# Designing a nanobody against a bacterial aspartate transaminase

The target is a bacterial aspartate transaminase, possibly a single domain of it.

Target sequence: MPEGAFYVYPNIAGLLGQTSPNGKTIETDDDFVSYLLESQGVATVQGSAFGLSPHFRISYATGTDVLEDAMERITKACAALS

Starting nanobody, numbered sequentially like the target: EVQLVESGGGLVQPGGSLRLSCAASGGDLSKLGMGWFRQAPGKEREFVAAIFKGGAITAYADSVKGRFTISADNSKNTAYLQMNSLKPEDTAVYYCAKLSGSRGGDWGQGTLVTVSS

Predicted complex (target, then binder):
Amino acid sequence: MPEGAFYVYPNIAGLLGQTSPNGKTIETDDDFVSYLLESQGVATVQGSAFGLSPHFRISYATGTDVLEDAMERITKACAALS
Amino acid sequence: EVQLVESGGGLVQPGGSLRLSCAASGGDLSKLGMGWFRQAPGKEREFVAAIFKGGAITAYADSVKGRFTISADNSKNTAYLQMNSLKPEDTAVYYCAKLSGSRGGDWGQGTLVTVSS
Repeated sequence: MPEGAFYVYPNIAGLLGQTSPNGKTIETDDDFVSYLLESQGVATVQGSAFGLSPHFRISYATGTDVLEDAMERITKACAALS
Repeated sequence: EVQLVESGGGLVQPGGSLRLSCAASGGDLSKLGMGWFRQAPGKEREFVAAIFKGGAITAYADSVKGRFTISADNSKNTAYLQMNSLKPEDTAVYYCAKLSGSRGGDWGQGTLVTVSS
């Protein structure tokens, strides 16, 4: 598919060990990707799938609208971790 | 309402370094996501770097990865963008913005970075 020509790879090392509102601890990028999908409905790709743990991948098009929306949802998801 | 104000731009030679500041007021920077964006003359605004939850998550555009570092000093309610190994293509007006709905070009004045010999 020609859409999603750009990627950004957030590093989540600094949040490992934090706990979601459901009591689950985020120990891997897989855990965070699942948490982000469950809490904010944002589908991303875990870093373990492309050999870059502990990161995840956001794809976006030339404009920044998709990236800005994803980052807003990430902000909300992270605010809920303890 | 949280307000973000950029500073620290200037003229620097290729290969040089510069640190931009993004001071937050009216709220706690550690509880929000913020990003640096830049716009060169005649180009669309592009993403540079982002920081979430006081530094727990950081992200970079491929063009700056390894050269720029985003960080936060929560005691000063300020985020920083350390720019090393600067190139002429880094020349732009740099903006910091909340990652929660800076819509429609309500960007601040920005801070100009010029990389030129």

Every structure and outcome here is a computed prediction, and none comes from a binding measurement.

## 1. What does I57M do in the nanobody's CDR2?

The variant is predicted to bind better than the starting design and becomes the parent, the design that new changes build on. Ile57 touched the target's Ile12 and Leu15. Met57 keeps Leu15 and trades Ile12 for Pro10 and Phe56, while the binder's Ala56 loses touch with Leu15. A longer, flexible side chain probably reaches further into this hydrophobic patch.

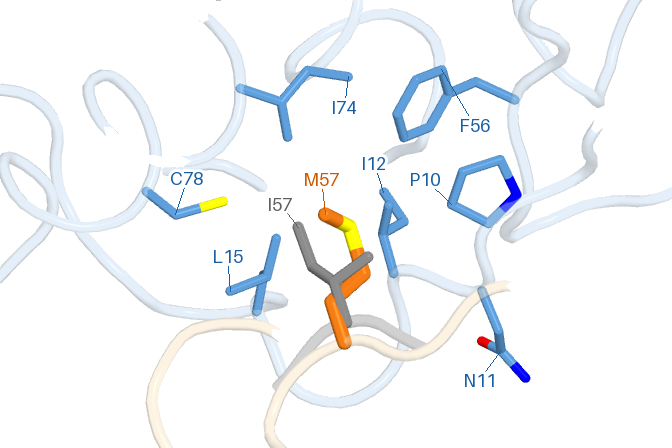
I57M, with the old side chain gray, the new one orange, and target residues including Pro10, Leu15 and Phe56 blue. In every panel, a dashed line is a polar contact in that particular model; only those that persist from model to model count as bonds in the text.

## 2. What happens when F52W, T58I and S102V come together?

The combination scores above the parent and is carried forward. In CDR2, Trp52 lies against the target's helical Met71, Ile74 and Thr75, as phenylalanine did, and adds a hydrogen bond to Thr75. Ile58 preserves a backbone hydrogen bond with the target's Asn11. In CDR3, where Ser102 had no lasting contact, Val102 meets the target's Glu68 and Glu72, bonding to the latter through its backbone. This trial alone cannot divide the credit.

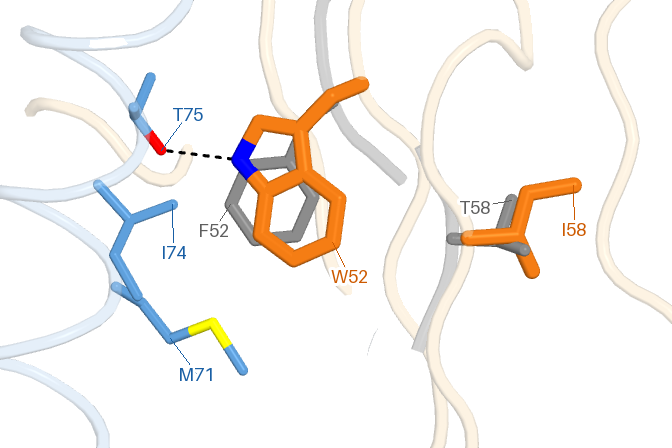
F52W and T58I, with target residues Met71, Ile74 and Thr75.

## 3. How do G33Q, K53N and I58L fare?

By the score, this set is inferior, so the parent stays. Gln33 in CDR1 firms up a faint contact with the target's Thr75, and Leu58 keeps the backbone bond to Asn11. Lys53 had hydrogen-bonded to the target's Gln18 and the backbones of Cys78 and Leu81, but the shorter Asn53 holds only Cys78. That lost reach is a plausible cause, though it is not isolated.

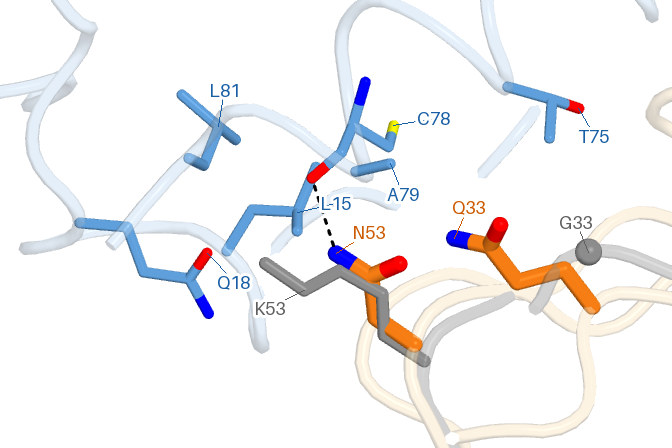
K53N and G33Q, with target residues including Gln18, Thr75, Cys78 and Leu81.

## 4. And K53A with A56V and R103S?

Predicted binding is worse, and the changes are dropped. Val56 adds a backbone bond to the target's Leu15, but Ala53 loses all of lysine's steady contacts. Ser103 hydrogen-bonds to the target's Glu72 while giving up arginine's salt bridge with Asp69. Either shortened side chain could be responsible.

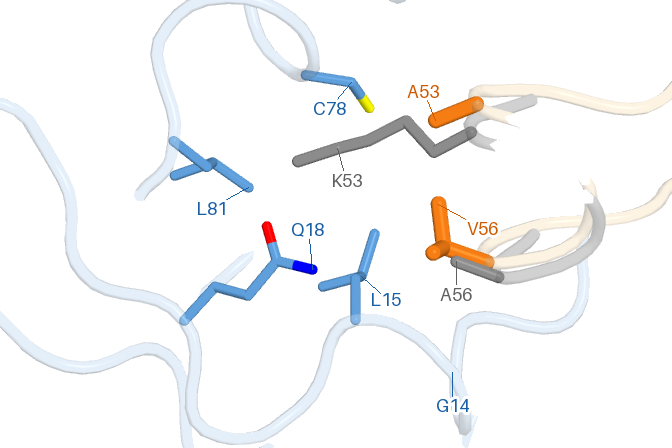
A56V and K53A, with target residues including Gly14, Leu15, Gln18 and Cys78.

## 5. What does L99Q do in CDR3?

It scores below the parent, which is retained. Leu99 only grazed the target's Met71, Glu72 and Thr75, and Gln99 sits more firmly against Met71 and Thr75. However, the binder's Val102 and Arg103 lose contacts with Glu72. A polar amide may suit the greasy Met71 poorly, or it may unsettle the loop.

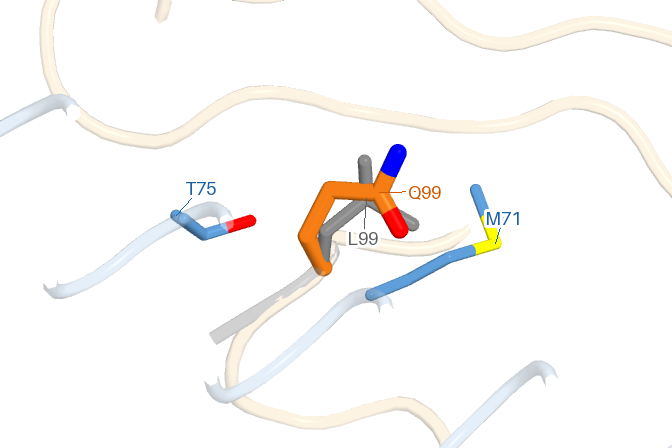
L99Q, with target residues Met71 and Thr75.

## 6. Does S100T, next door, make a difference?

The score is about level, and Ser100 stays. Serine brushed the target's Glu72 and Thr75, while threonine, with its extra methyl group, rests against Thr75. That contact apparently adds little.

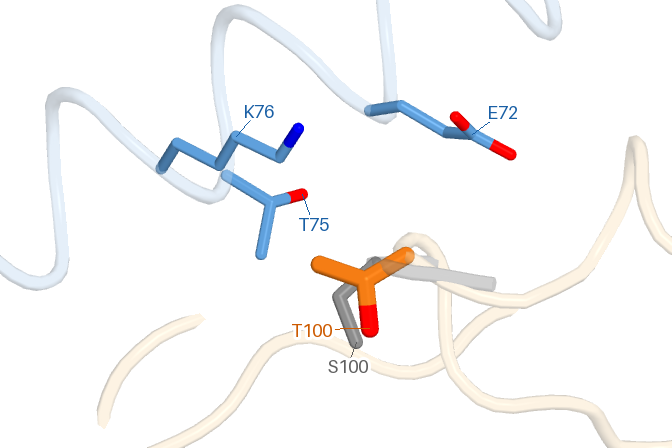
S100T, with target residues Glu72, Thr75 and Lys76.

## 7. What follows from A59K in CDR2?

The variant is predicted to bind far worse and is discarded. Ala59 sat against the target's Pro10. With lysine, the complex cannot be placed reliably, so there are no new contacts to read. A long, charged side chain may simply lack room here.

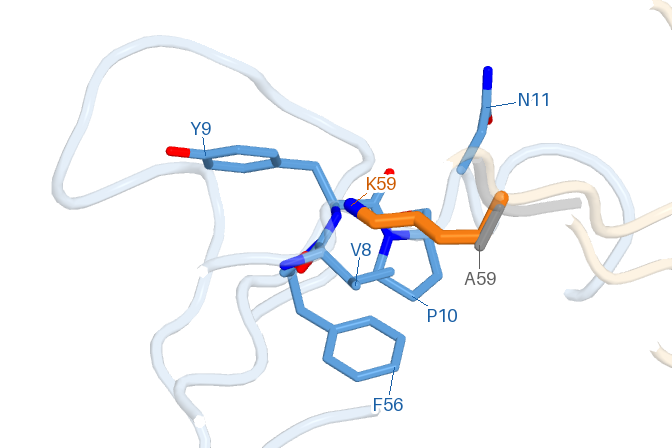
A59K laid onto the earlier design's pose, with target residues including Val8, Pro10 and Asn11.

## 8. What about an aromatic ring, with M57F?

This one scores far below the parent, so Met57 remains. In the parent, methionine nestles among the target's Pro10, Ile12, Leu15, Phe32, Phe56 and Cys78. Phe57 gains Ile74 but loses Phe32 and Phe56. The rigid ring probably cannot follow the pocket's shape as an aliphatic chain can.

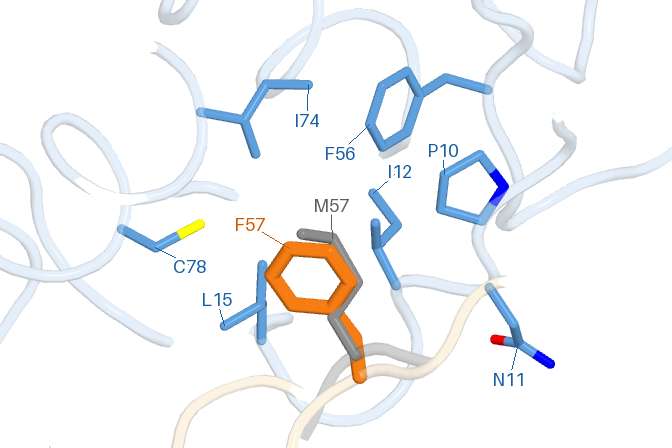
M57F, with target residues including Pro10, Leu15, Phe56 and Ile74.

## 9. What if M57I restores the original residue?

Predicted binding is about unchanged, and the parent keeps methionine. Ile57 lacks the contacts with the target's Pro10 and Phe56 but holds Ile12, Leu15, Phe32 and Cys78, and the binder's Ala56 gains a backbone bond to Leu15. Methionine's advantage in trial 1 therefore seems to depend on the surrounding sequence.

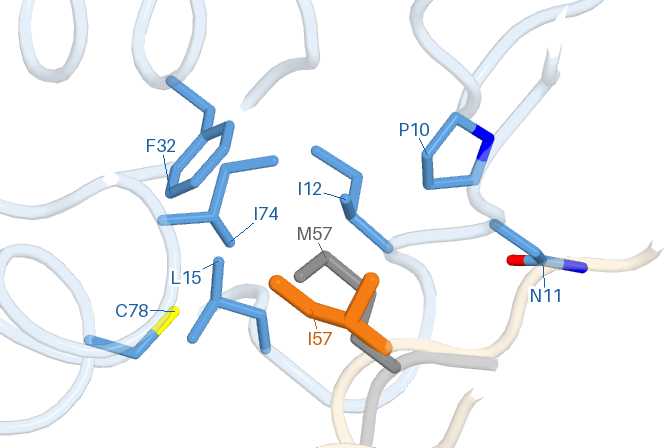
M57I, with target residues including Ile12, Leu15, Phe32 and Cys78.

## 10. How does A59W compare with the parent?

It is far inferior by the score and is set aside. Trp59 keeps alanine's contact with the target's Pro10 and extends to Met71 and Ile74. The binder's Trp52 loses those same helix residues and shifts toward Cys78 and Ala79, while Lys53 loses its bond to Cys78. The new ring appears to crowd out a well-placed neighbour.

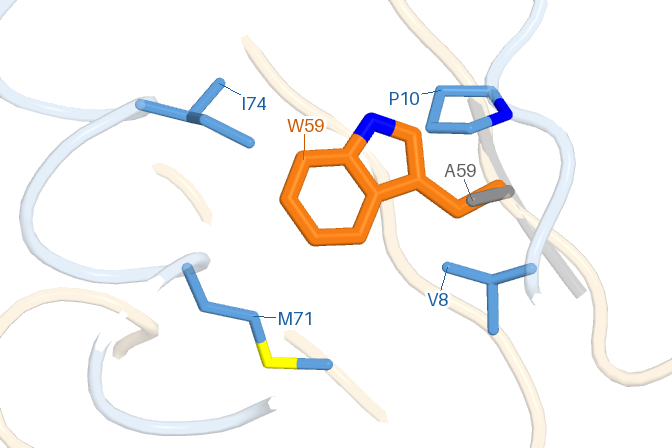
A59W, with target residues Val8, Pro10, Met71 and Ile74.

## 11. And I58Y, one position earlier?

The variant scores above the parent and takes its place. Ile58 held the target's Asn11 only backbone to backbone. Tyr58 keeps that bond, adds another hydrogen bond and lies against Asn11. A ring bearing a hydroxyl probably suits this polar loop residue better than a purely hydrocarbon side chain does.

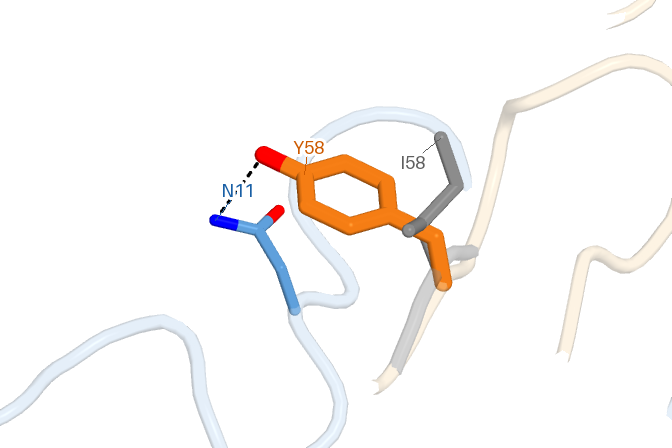
I58Y, with target residue Asn11.

## 12. What comes of M57L, Y58T and A59F together?

Together they are predicted to bind far worse, and none is kept. Leu57 retains the target's Pro10, Ile12 and Leu15 but loses Phe32, Phe56 and Cys78. Thr58 loses even the backbone bond to Asn11, while Phe59 spreads from Pro10 to Val8, Leu67 and Met71. Bulk at 59 may be displacing this stretch of CDR2, although the changes cannot be separated.

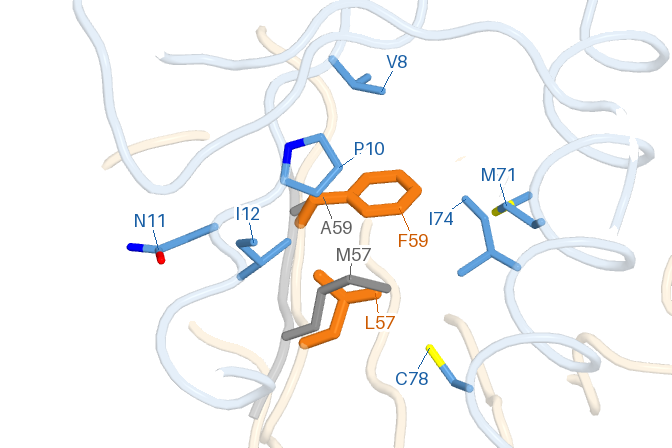
M57L and A59F, with target residues including Val8, Pro10, Ile12 and Met71.

## 13. What does R103T do in CDR3?

It scores about the same as the parent, so Arg103 stays. Thr103 gives up the salt bridge to the target's Asp69 but still touches Glu68, Asp69 and Glu72, with a hydrogen bond to Glu72. The binder's Val102 also lets go of Glu72. The salt bridge thus looks dispensable, which suggests that losing Lys53 mattered more in trial 4.

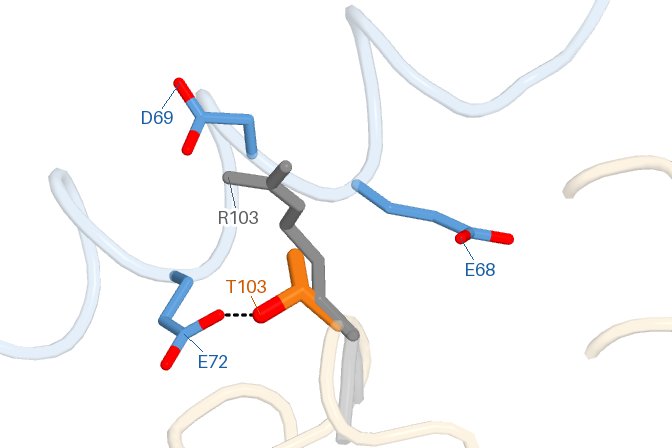
R103T, with target residues Glu68, Asp69 and Glu72.

## 14. Where do W52L, Y58T and V102S lead?

The result is far inferior by the score, and the parent stands. Leu52 loses the target's Met71 and the hydrogen bond to Thr75. Thr58 keeps only the backbone bond to Asn11, and Ser102 slips away from Glu68 and Glu72. Several parts of the interface thin out at once, so no single change can be blamed.

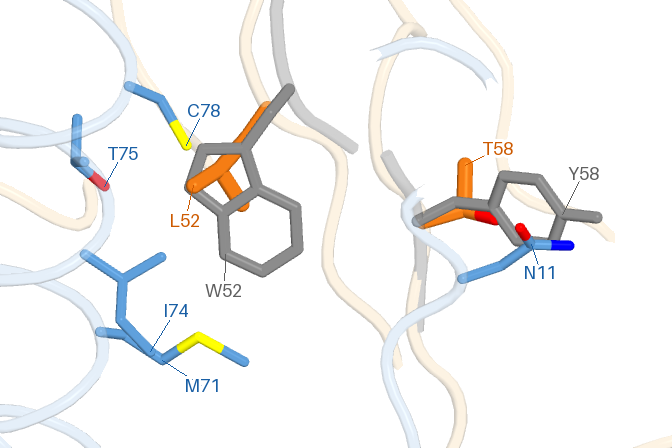
W52L and Y58T, with target residues including Asn11, Met71 and Thr75.

## 15. What about W52F alone?

Predicted binding is far worse, so tryptophan is kept. Phe52 still touches the target's Met71, Ile74 and Thr75, but has no ring NH to hydrogen-bond with Thr75. The binder's Val102 and Arg103 also lose their backbone bonds to Glu72, though Arg103 gains a salt bridge there. This isolates the value of Trp52, whose larger ring and hydrogen bond probably help seat the nanobody on the helix.

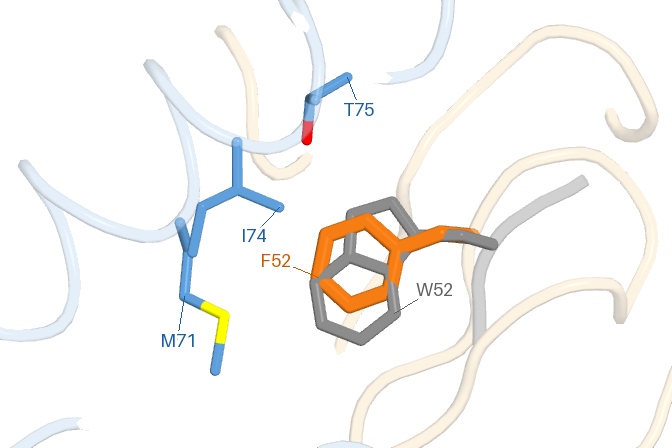
W52F, with target residues Met71, Ile74 and Thr75.

## 16. How do K53F, M57I and L99F fare as a group?

They score far below the parent and are dropped. Phe53 touches the target's Thr75, Cys78 and Ala79 but forfeits lysine's hydrogen bonds. Ile57 loses Pro10, Phe32 and Phe56. Phe99 meets Met71 as leucine did, while the binder's Val102 loses Glu72. Since M57I alone was neutral in an earlier parent, suspicion falls on the phenylalanines, with position 53 fitting the pattern of trials 3 and 4.

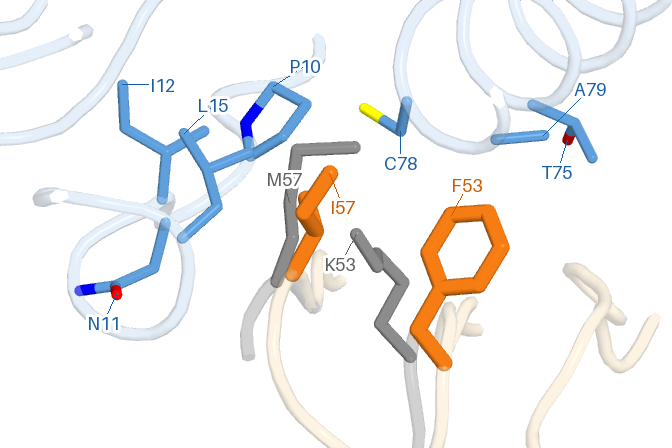
M57I and K53F, with target residues including Ile12, Leu15, Cys78 and Ala79.

## What does this target want from a binder?

The best design comes from trial 11. It carries F52W, I57M, T58Y and S102V relative to the start and is predicted to bind far better, with a confidently modelled interface.

Final nanobody: EVQLVESGGGLVQPGGSLRLSCAASGGDLSKLGMGWFRQAPGKEREFVAAIWKGGAMYAYADSVKGRFTISADNSKNTAYLQMNSLKPEDTAVYYCAKLSGVRGGDWGQGTLVTVSS

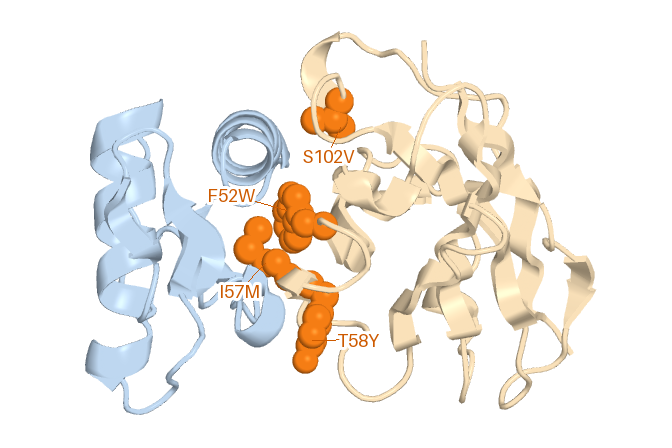
The final complex, with the target pale blue, the binder pale orange and side chains that differ from the start as orange spheres.

The predictions favor an interface centred on CDR2. Position 52 wants tryptophan, covering the target's Met71, Ile74 and Thr75 and hydrogen-bonding to Thr75. Position 57 wants an aliphatic side chain in the pocket around the target's Ile12 and Leu15, either methionine or, in a suitable background, isoleucine. Tyrosine at 58 suits Asn11, and position 59 does best as a small alanine against Pro10. Lys53 seems worth keeping for its reach to Gln18 and the backbones of Cys78 and Leu81, though it was never changed alone.

Around this core, the framework's Phe47 covers the target's Val8, Leu67 and Met71, and Arg45 forms a salt bridge with Glu68. In CDR3, Leu99 rests on Met71, while Val102 and Arg103 meet the acidic stretch of the helix, where threonine serves about as well at 103.

The predictions argue against bulk at 59, phenylalanine at 52 or 57, glutamine at 99, and new contacts that come at the expense of a well-placed neighbour.